Side-chain edits in a nanobody modelled against a HicB-like antitoxin

The target was a HicB-like antitoxin domain-containing protein from Candidatus Curtissbacteria: MKLPLTIKVFHEGTSKDAPWVSYNPELDVASCGPTEKKARENLKEAIDIVLSGAKEDGNLKELLRESGFELDEGKIKPPKVSVEEIVFPTI

The starting binder was a 122-residue nanobody: QVQLQESGGGLVQAGGSLRLSCAASGNFFSYAALGWYRQAPGKEREFVASISPDGSTNYADSVKGRFTISRDNAKNTVYLQMNSLKPEDTAVYYCAVGFRRLRSGTIEFYYWGQGTQVTVSS

This is the structural model for those sequences.
Amino acid sequence: MKLPLTIKVFHEGTSKDAPWVSYNPELDVASCGPTEKKARENLKEAIDIVLSGAKEDGNLKELLRESGFELDEGKIKPPKVSVEEIVFPTI
Amino acid sequence: QVQLQESGGGLVQAGGSLRLSCAASGNFFSYAALGWYRQAPGKEREFVASISPDGSTNYADSVKGRFTISRDNAKNTVYLQMNSLKPEDTAVYYCAVGFRRLRSGTIEFYYWGQGTQVTVSS
């Protein structure tokens, strides 16, 4: 079963070796890498570790529900995500 | 697939030293925080030490000045040097891996190894 994940990626110039930050808002987990692609790959591995740990502790369903996933009849429904615009004062 | 393998535990006399090692598989090691937890019989698992990806360390008050955590990213290994051991340090020691929570900036630990027994005799 594949779990839908939201991934934000941005450059954080303060890091010397891994300036790309990757972030999953649902689980509030961050990772990083030397490139955007590697940061995203590292985040997926981090999330696998997080979910594996929760499963071994018997807390996987609780973690997913707290993260905004709906668990219904053996299906996992992710929270809805949108990118929207607002009026913003110029800099 | 993540795997953490602790080693270096054993029986030691009070005042003695041991060095624990934890070898990690996977590509995450350089970006992860590493830590050590311990659990004595009949007690809850407790934090011992952690080391962040940037090398920053943190210790439980009960082990400060006696224990030192370090990491070798080239070998995917984290170490715990335990000096001046006391009988109350007797426990199963677990290696742990964690990651930064972006909103708080704090490290949370999510996965533990199988543990290695440390027994300190008086």

The site comprised a helical face of the target, from Asn42 to Glu56, and neighbouring strands carrying Phe10, Tyr23 and Asp28 to Ala30. In the starting model, the binder's CDR1 lay against the helix, while CDR3 spanned helix and strands. Residues are numbered sequentially along each chain, without an antibody scheme. All structures and binding outcomes were computed, and none was measured. Each mutant was built on and compared with the best design so far, called the reference, which was initially the starting binder.

The edit F99M, in CDR3, was predicted to compromise binding severely. The binder's Phe99 had rested against a hydrophobic patch formed by target Val29, Ala46, Ile49 and Val50. The mutant could not be placed reliably, so its contacts were unknown. Methionine is also nonpolar, but a flexible chain may cover this patch less well than a rigid ring.

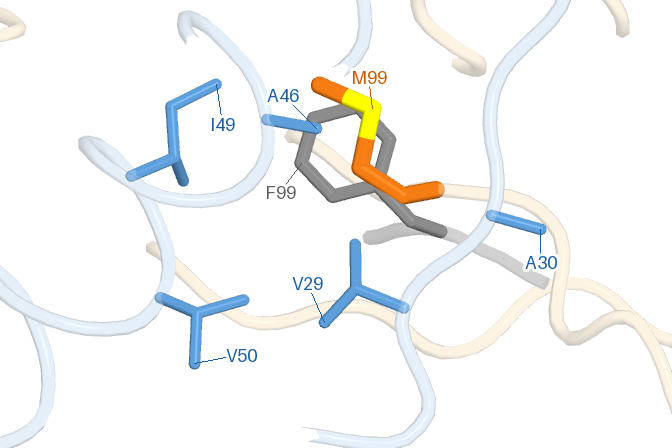
F99M near target Val29, Ala46, Ile49 and Val50, with the old side chain in gray, the new one in orange and target residues in blue. Here and below, any dashes link polar atoms that lie close in one sampled model; the discussion ignores those that don't recur across predictions.

As for Y31V, in CDR1, the binder ended up with far worse predicted binding. Its Tyr31 had contacted target Cys32 and Asn42. No dependable model of the mutant complex emerged, but valine plausibly offered too little reach and no polar group for this partly polar surface.

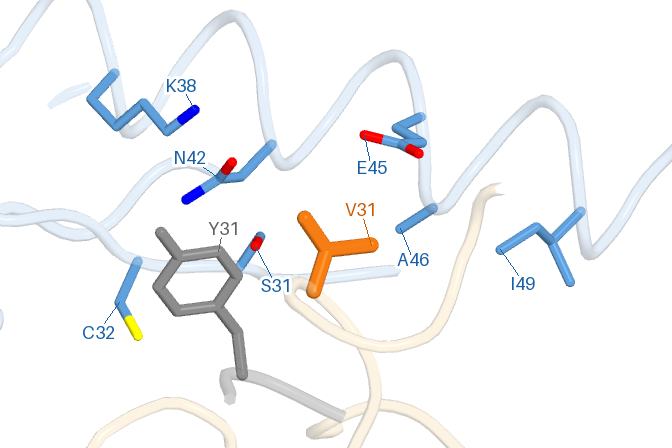
Y31V near target Cys32, Asn42 and Glu45.

The computed outcome of F99L with R103M, both in CDR3, was a large loss. The pair removed the ring from the hydrophobic patch, along with an arginine that had hydrogen-bonded to target Tyr23 and lain against target Asp28. The mutant's pose was uncertain, and the loss could not be assigned to either edit.

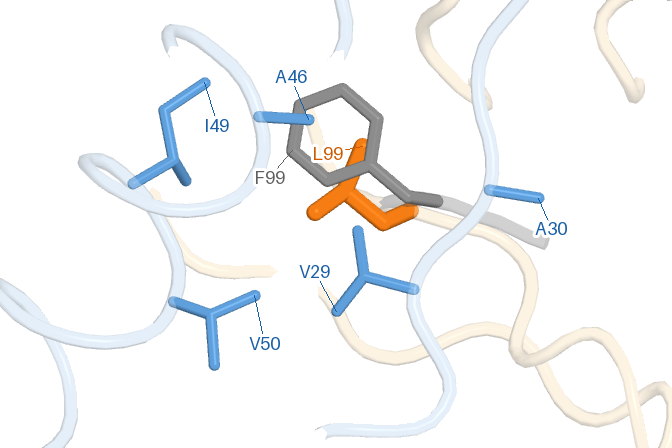
F99L near target Val29, Ala46, Ile49 and Val50.

F28R, in CDR1, gave weaker predicted binding than the reference. The binder's Phe28 had leaned on target Glu45 and Ile49. Arginine could in principle pair with the glutamate, but no trustworthy pose was obtained, and nonpolar cover for Ile49 may have mattered more.

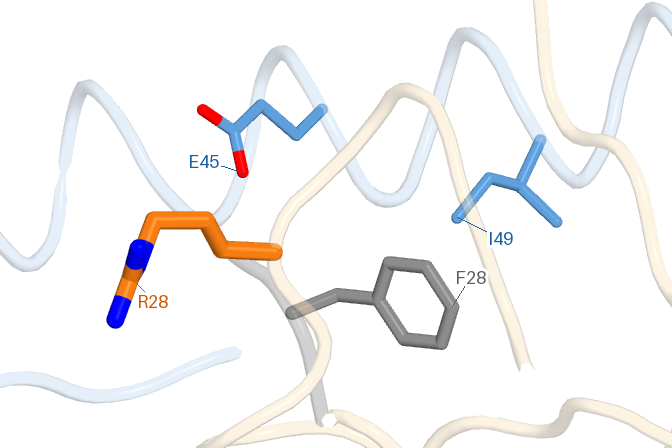
F28R beside target Glu45 and Ile49.

The L102I mutant, edited in CDR3, was expected to lose much of its affinity. The binder's Leu102 had touched target Phe10, Tyr23 and Ala30, while its backbone hydrogen-bonded to target Asp28. The new complex was too uncertain to interpret. Isoleucine is the same size as leucine but branches next to the backbone, which may have fitted poorly against these strands.

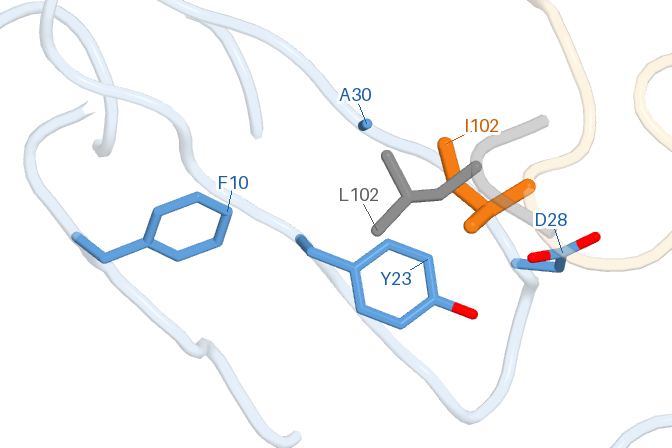
L102I near target Phe10, Tyr23, Asp28 and Ala30.

Making F28G and Y31N together was predicted to impair binding greatly. This stripped CDR1 of the rings that had met target Glu45, Ile49, Cys32 and Asn42, and the binder found no well-defined position. Lost contact surface and the flexibility of glycine were both possible causes, but the edits were not separated.

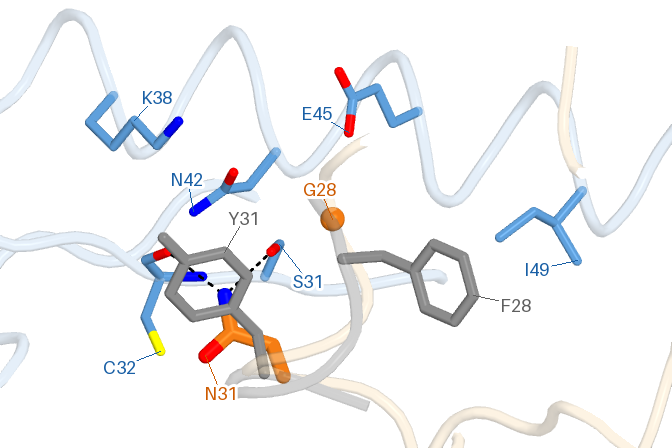
Y31N and F28G near target Cys32, Asn42, Glu45 and Ile49.

With R101K, in CDR3, the binder ended up binding better in the prediction, and this mutant became the reference. The binder's Arg101 had formed a salt bridge with target Asp28. Lysine kept the positive charge and still lay against Asp28, but without the salt bridge, so the contacts did not explain the gain.

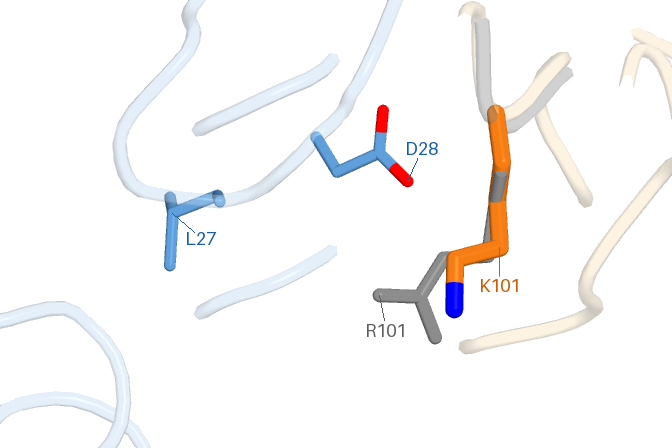
R101K beside target Leu27 and Asp28.

The modelled outcome of Y31L was a steep decline in binding. In the new reference, the binder's Tyr31 had touched target Ala18, Cys32, Gly33, Pro34 and Asn42. The leucine mutant yielded no reliable pose. Since leucine is longer than valine, the result suggested that extra aliphatic bulk could not replace a flat ring with a polar edge.

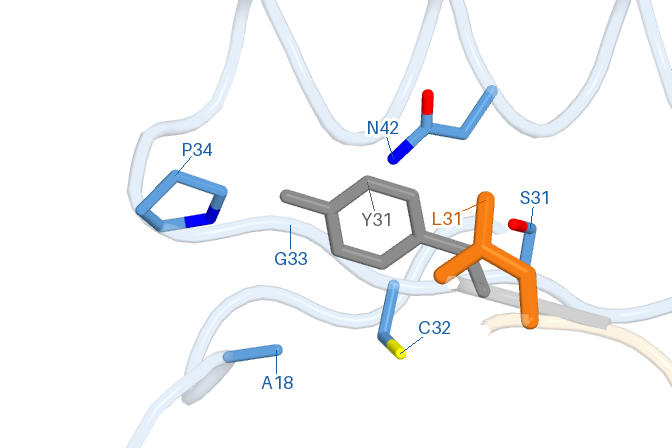
Y31L near target Ala18, Cys32, Gly33, Pro34 and Asn42.

L34M in CDR1, combined with L102F in CDR3, gave stronger predicted binding than the reference, and both edits were carried forward. Binder position 34 made no persistent target contact with either side chain. Leu102 had been touching target Phe10 and Tyr23; Phe102 also reached target Ala30 and added a backbone-to-backbone hydrogen bond with target Asp28. The binder's Lys101 gained a hydrogen bond to the backbone of target Leu27, while its Arg100 lost a salt bridge to target Glu12. A ring among the target's aromatic residues was a plausible source of the gain, although a contribution from Met34 could not be excluded.

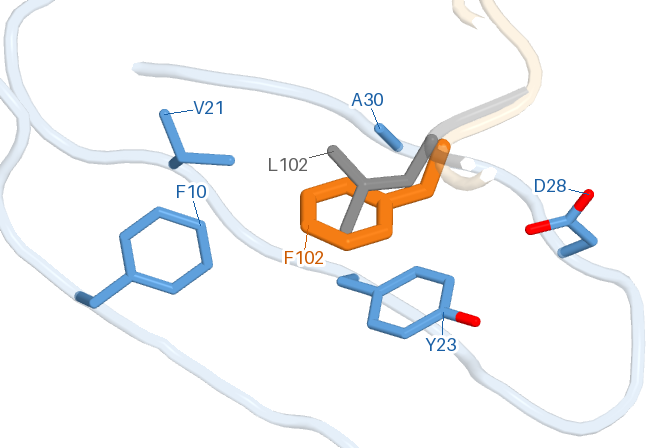
L102F near target Phe10, Tyr23, Asp28 and Ala30.

The Y111K mutant, edited in CDR3, was expected to lose affinity sharply. The binder's Tyr111 had covered target Ile49, Ser52 and Glu56 and hydrogen-bonded to Glu56. Lysine still touched Ile49 and formed a salt bridge with Glu56, but left Ser52. Elsewhere, binder Val97 parted from Ile49, and binder Arg100 and Phe102 lost backbone hydrogen bonds to target Ala30 and Asp28, respectively. The new charge pair apparently could not compensate for a more loosely seated loop.

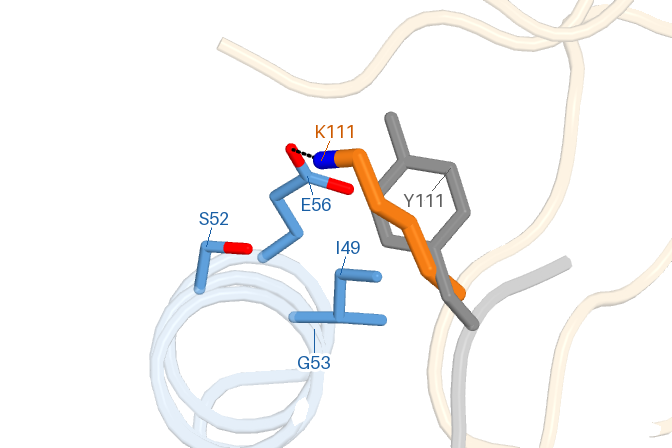
Y111K beside target Ile49, Ser52 and Glu56.

The edit Y31H was predicted to improve binding, and it was adopted into the reference. The binder's Tyr31 had by then contacted only target Asn42. Histidine kept that contact and also met target Glu45, with which it formed a hydrogen bond. The smaller polar ring seemed to suit this end of the helix. The gain came even though binder Lys101 lost its bond to target Leu27, and binder Tyr111 lost its contact with target Ile49 and its bond to target Glu56.

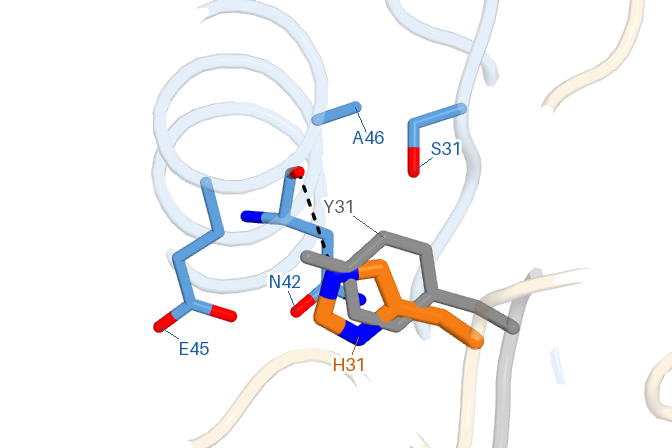
Y31H beside target Asn42 and Glu45.

As for H31Q with F102I, predicted binding ended up far worse. The pair replaced both the binder ring bonded to target Glu45 and the one lying against target Phe10, Tyr23 and Ala30. No credible pose resulted. Glutamine can donate hydrogen bonds, but its own effect could not be judged alongside the isoleucine.

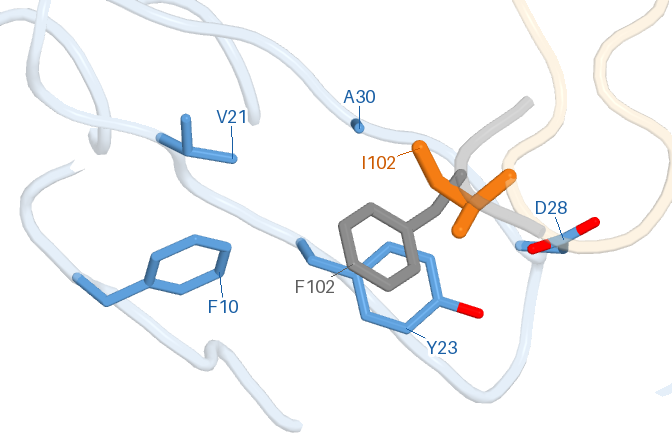
F102I near target Phe10, Val21, Tyr23 and Ala30.

The computed outcome of F102N with R103F was a major loss. The binder's Asn102 retained only the contact with target Tyr23, while its Phe103 settled against target Phe10, Val21, Tyr23 and Ala30. Neither kept the backbone hydrogen bonds that these positions had made with target Asp28. Moving the ring along the loop thus covered a similar surface, but possibly at the cost of backbone pairing.

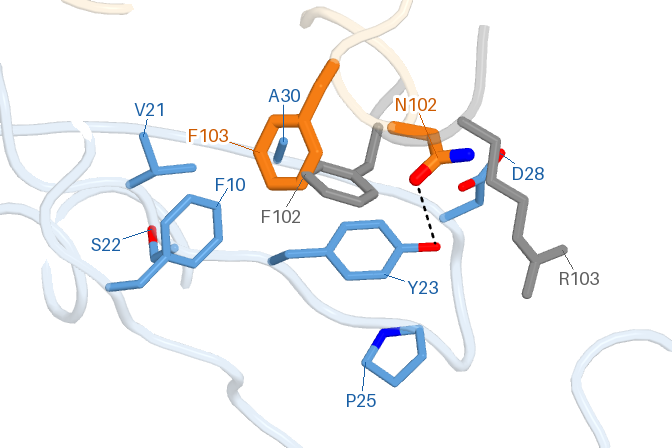
F102N and R103F near target Phe10, Val21, Tyr23, Asp28 and Ala30.

H31I with F102L was much weaker than the reference in the prediction. The binder's Ile31 still touched target Asn42 and Glu45, but its side chain could not hydrogen-bond. Leu102 kept target Tyr23 and a backbone bond to target Asp28, but lost target Phe10, Ala30 and the backbone-to-backbone bond. Binder Phe28 gained a contact with Glu45. Both edited positions had given up interactions, so either could have contributed.

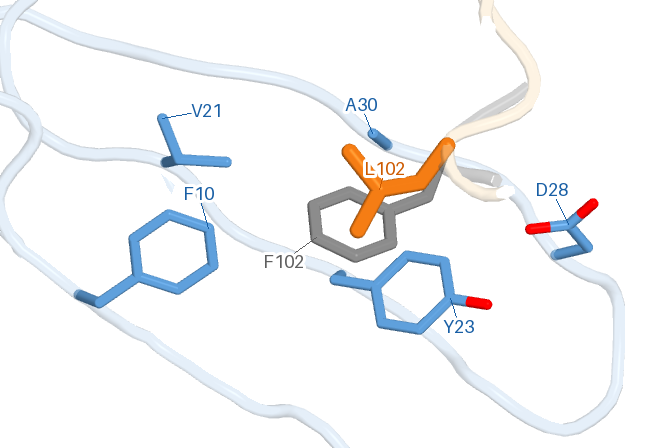
F102L near target Phe10, Tyr23, Asp28 and Ala30.

The T106E mutant was expected to keep roughly the affinity of the reference, and the edit was not retained. Neither threonine nor glutamate at this CDR3 position made lasting contact with the target, which probably explained why the added charge mattered little.

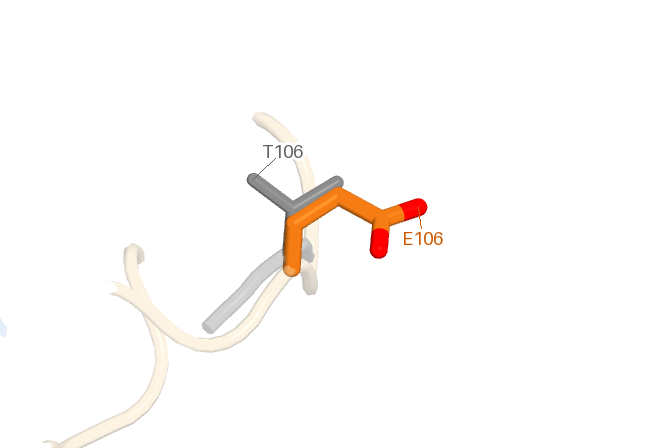
T106E, with no target residue close enough to be drawn.

Introducing F102R was predicted to weaken binding greatly. The binder's Arg102 still touched target Phe10 and Tyr23, kept the backbone-to-backbone bond with target Asp28 and formed a salt bridge with target Glu12. However, it lost target Ala30 and the other bond to Asp28. A charged, flexible side chain appeared to be a poor substitute for the ring on this largely nonpolar surface.

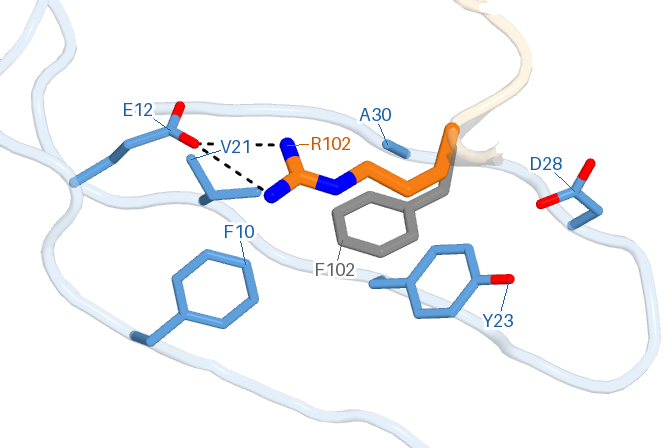
F102R near target Phe10, Glu12, Tyr23, Asp28 and Ala30.

With F102I alone, the binder ended up with far poorer modelled binding. Its Ile102 kept target Tyr23, Ala30 and a backbone bond to target Asp28, but lost target Phe10 and the backbone-to-backbone bond. Binder Arg100 regained its salt bridge to target Glu12 and binder Arg103 bonded to the backbone of target Pro25, while binder His31 fitted less closely against target Glu45. Together with L102I, this suggested that early branching was unsuitable here. The edit was also sufficient to account for a large loss when paired with H31Q.

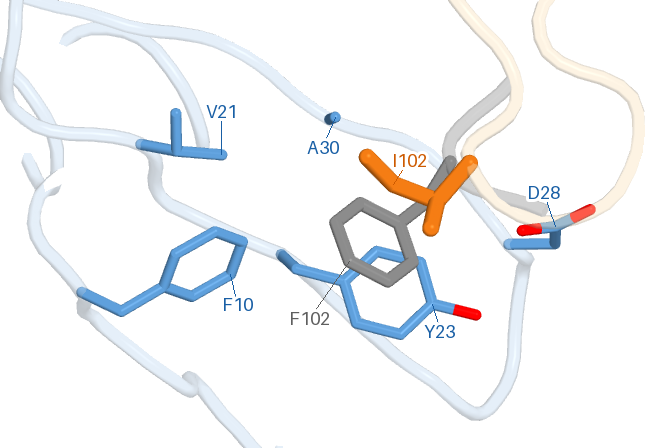
F102I beside target Phe10, Tyr23, Asp28 and Ala30.

The predicted outcome of H31L was a large drop in binding. The binder's Leu31 touched target Asn42 but lost both the contact and the hydrogen bond with target Glu45. Binder Asn27 and Lys101 gained hydrogen bonds to Glu45 and target Leu27, respectively, while binder Arg100 lost its backbone pairing with target Ala30. As with Y31V and Y31L, an aliphatic side chain seemed unable to stand in for a polar ring.

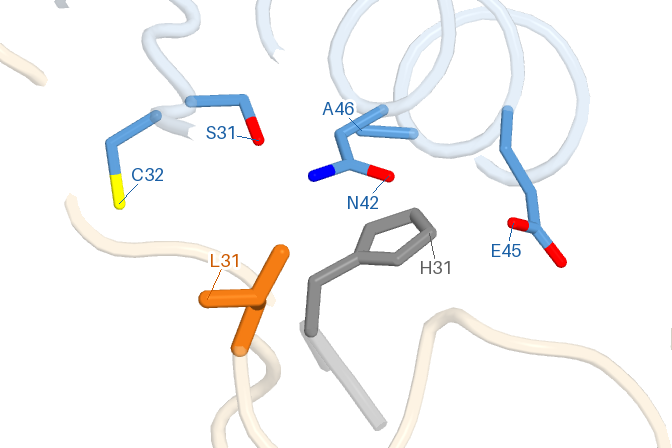
H31L beside target Asn42 and Glu45.

N27I, in CDR1, gave far weaker computed binding than the reference. The binder's Asn27 had only grazed target Glu45, whereas Ile27 lay against target Ile49. Binder Phe28 left Ile49 for target Cys32 and Asn42 and formed a backbone bond to Glu45, while binder His31 lost its Asn42 contact and its bond to Glu45. The new hydrophobic contact appeared to have pulled CDR1 out of register.

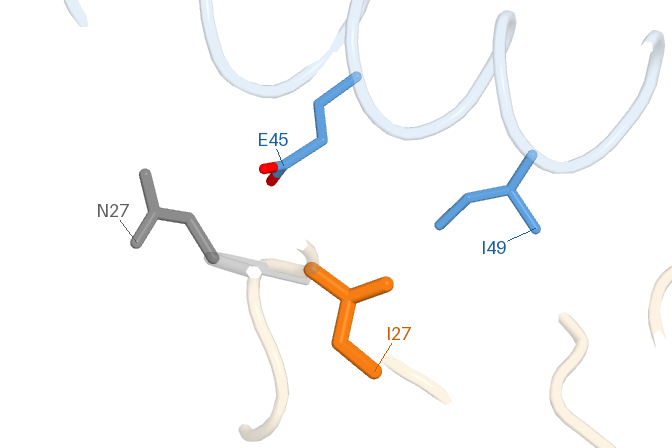
N27I near target Glu45 and Ile49, with the old binder laid onto the new pose.

The best design overall carried Y31H, L34M, R101K and L102F: QVQLQESGGGLVQAGGSLRLSCAASGNFFSHAAMGWYRQAPGKEREFVASISPDGSTNYADSVKGRFTISRDNAKNTVYLQMNSLKPEDTAVYYCAVGFRKFRSGTIEFYYWGQGTQVTVSS

It was predicted to bind far better than the starting binder, although its modelled interface was only moderately confident.

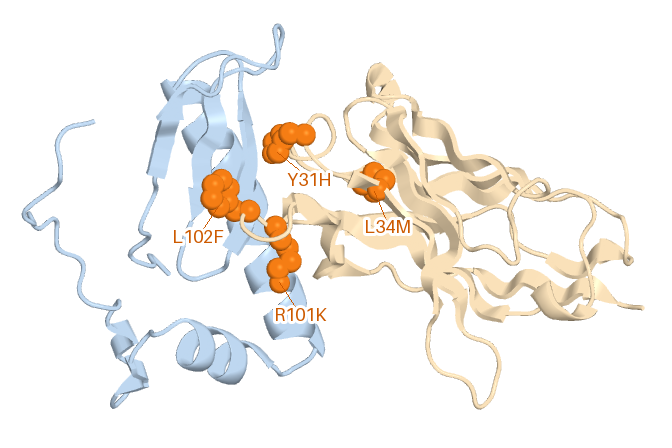
The final complex, with the target in pale blue, the binder in pale orange and side chains differing from the start as orange spheres.

On the target's helix, the predictions favored nonpolar cover around Ile49, supplied by binder Phe28 and Phe99 with support from Val2 and Val97. Binder Tyr110 and Tyr111 extended the interface to target Val50 and Ser52. Beside target Asn42 and Glu45, they favored a polar ring at binder position 31, with histidine ahead of tyrosine. On the strands, they favored phenylalanine at binder position 102, introduced together with Met34, against target Phe10, Tyr23 and Ala30. The surrounding binder backbone, from Arg100 to Arg103, hydrogen-bonded to target Ala30 and Asp28, and lysine was preferred to arginine at position 101.

The predictions disfavored aliphatic residues at binder position 31, isoleucine at 27 or 102, methionine at 99, and exchanging the rings at 28, 102 or 111 for positive charges. Overall, they favored well-fitted rings and intact backbone pairing over additional salt bridges.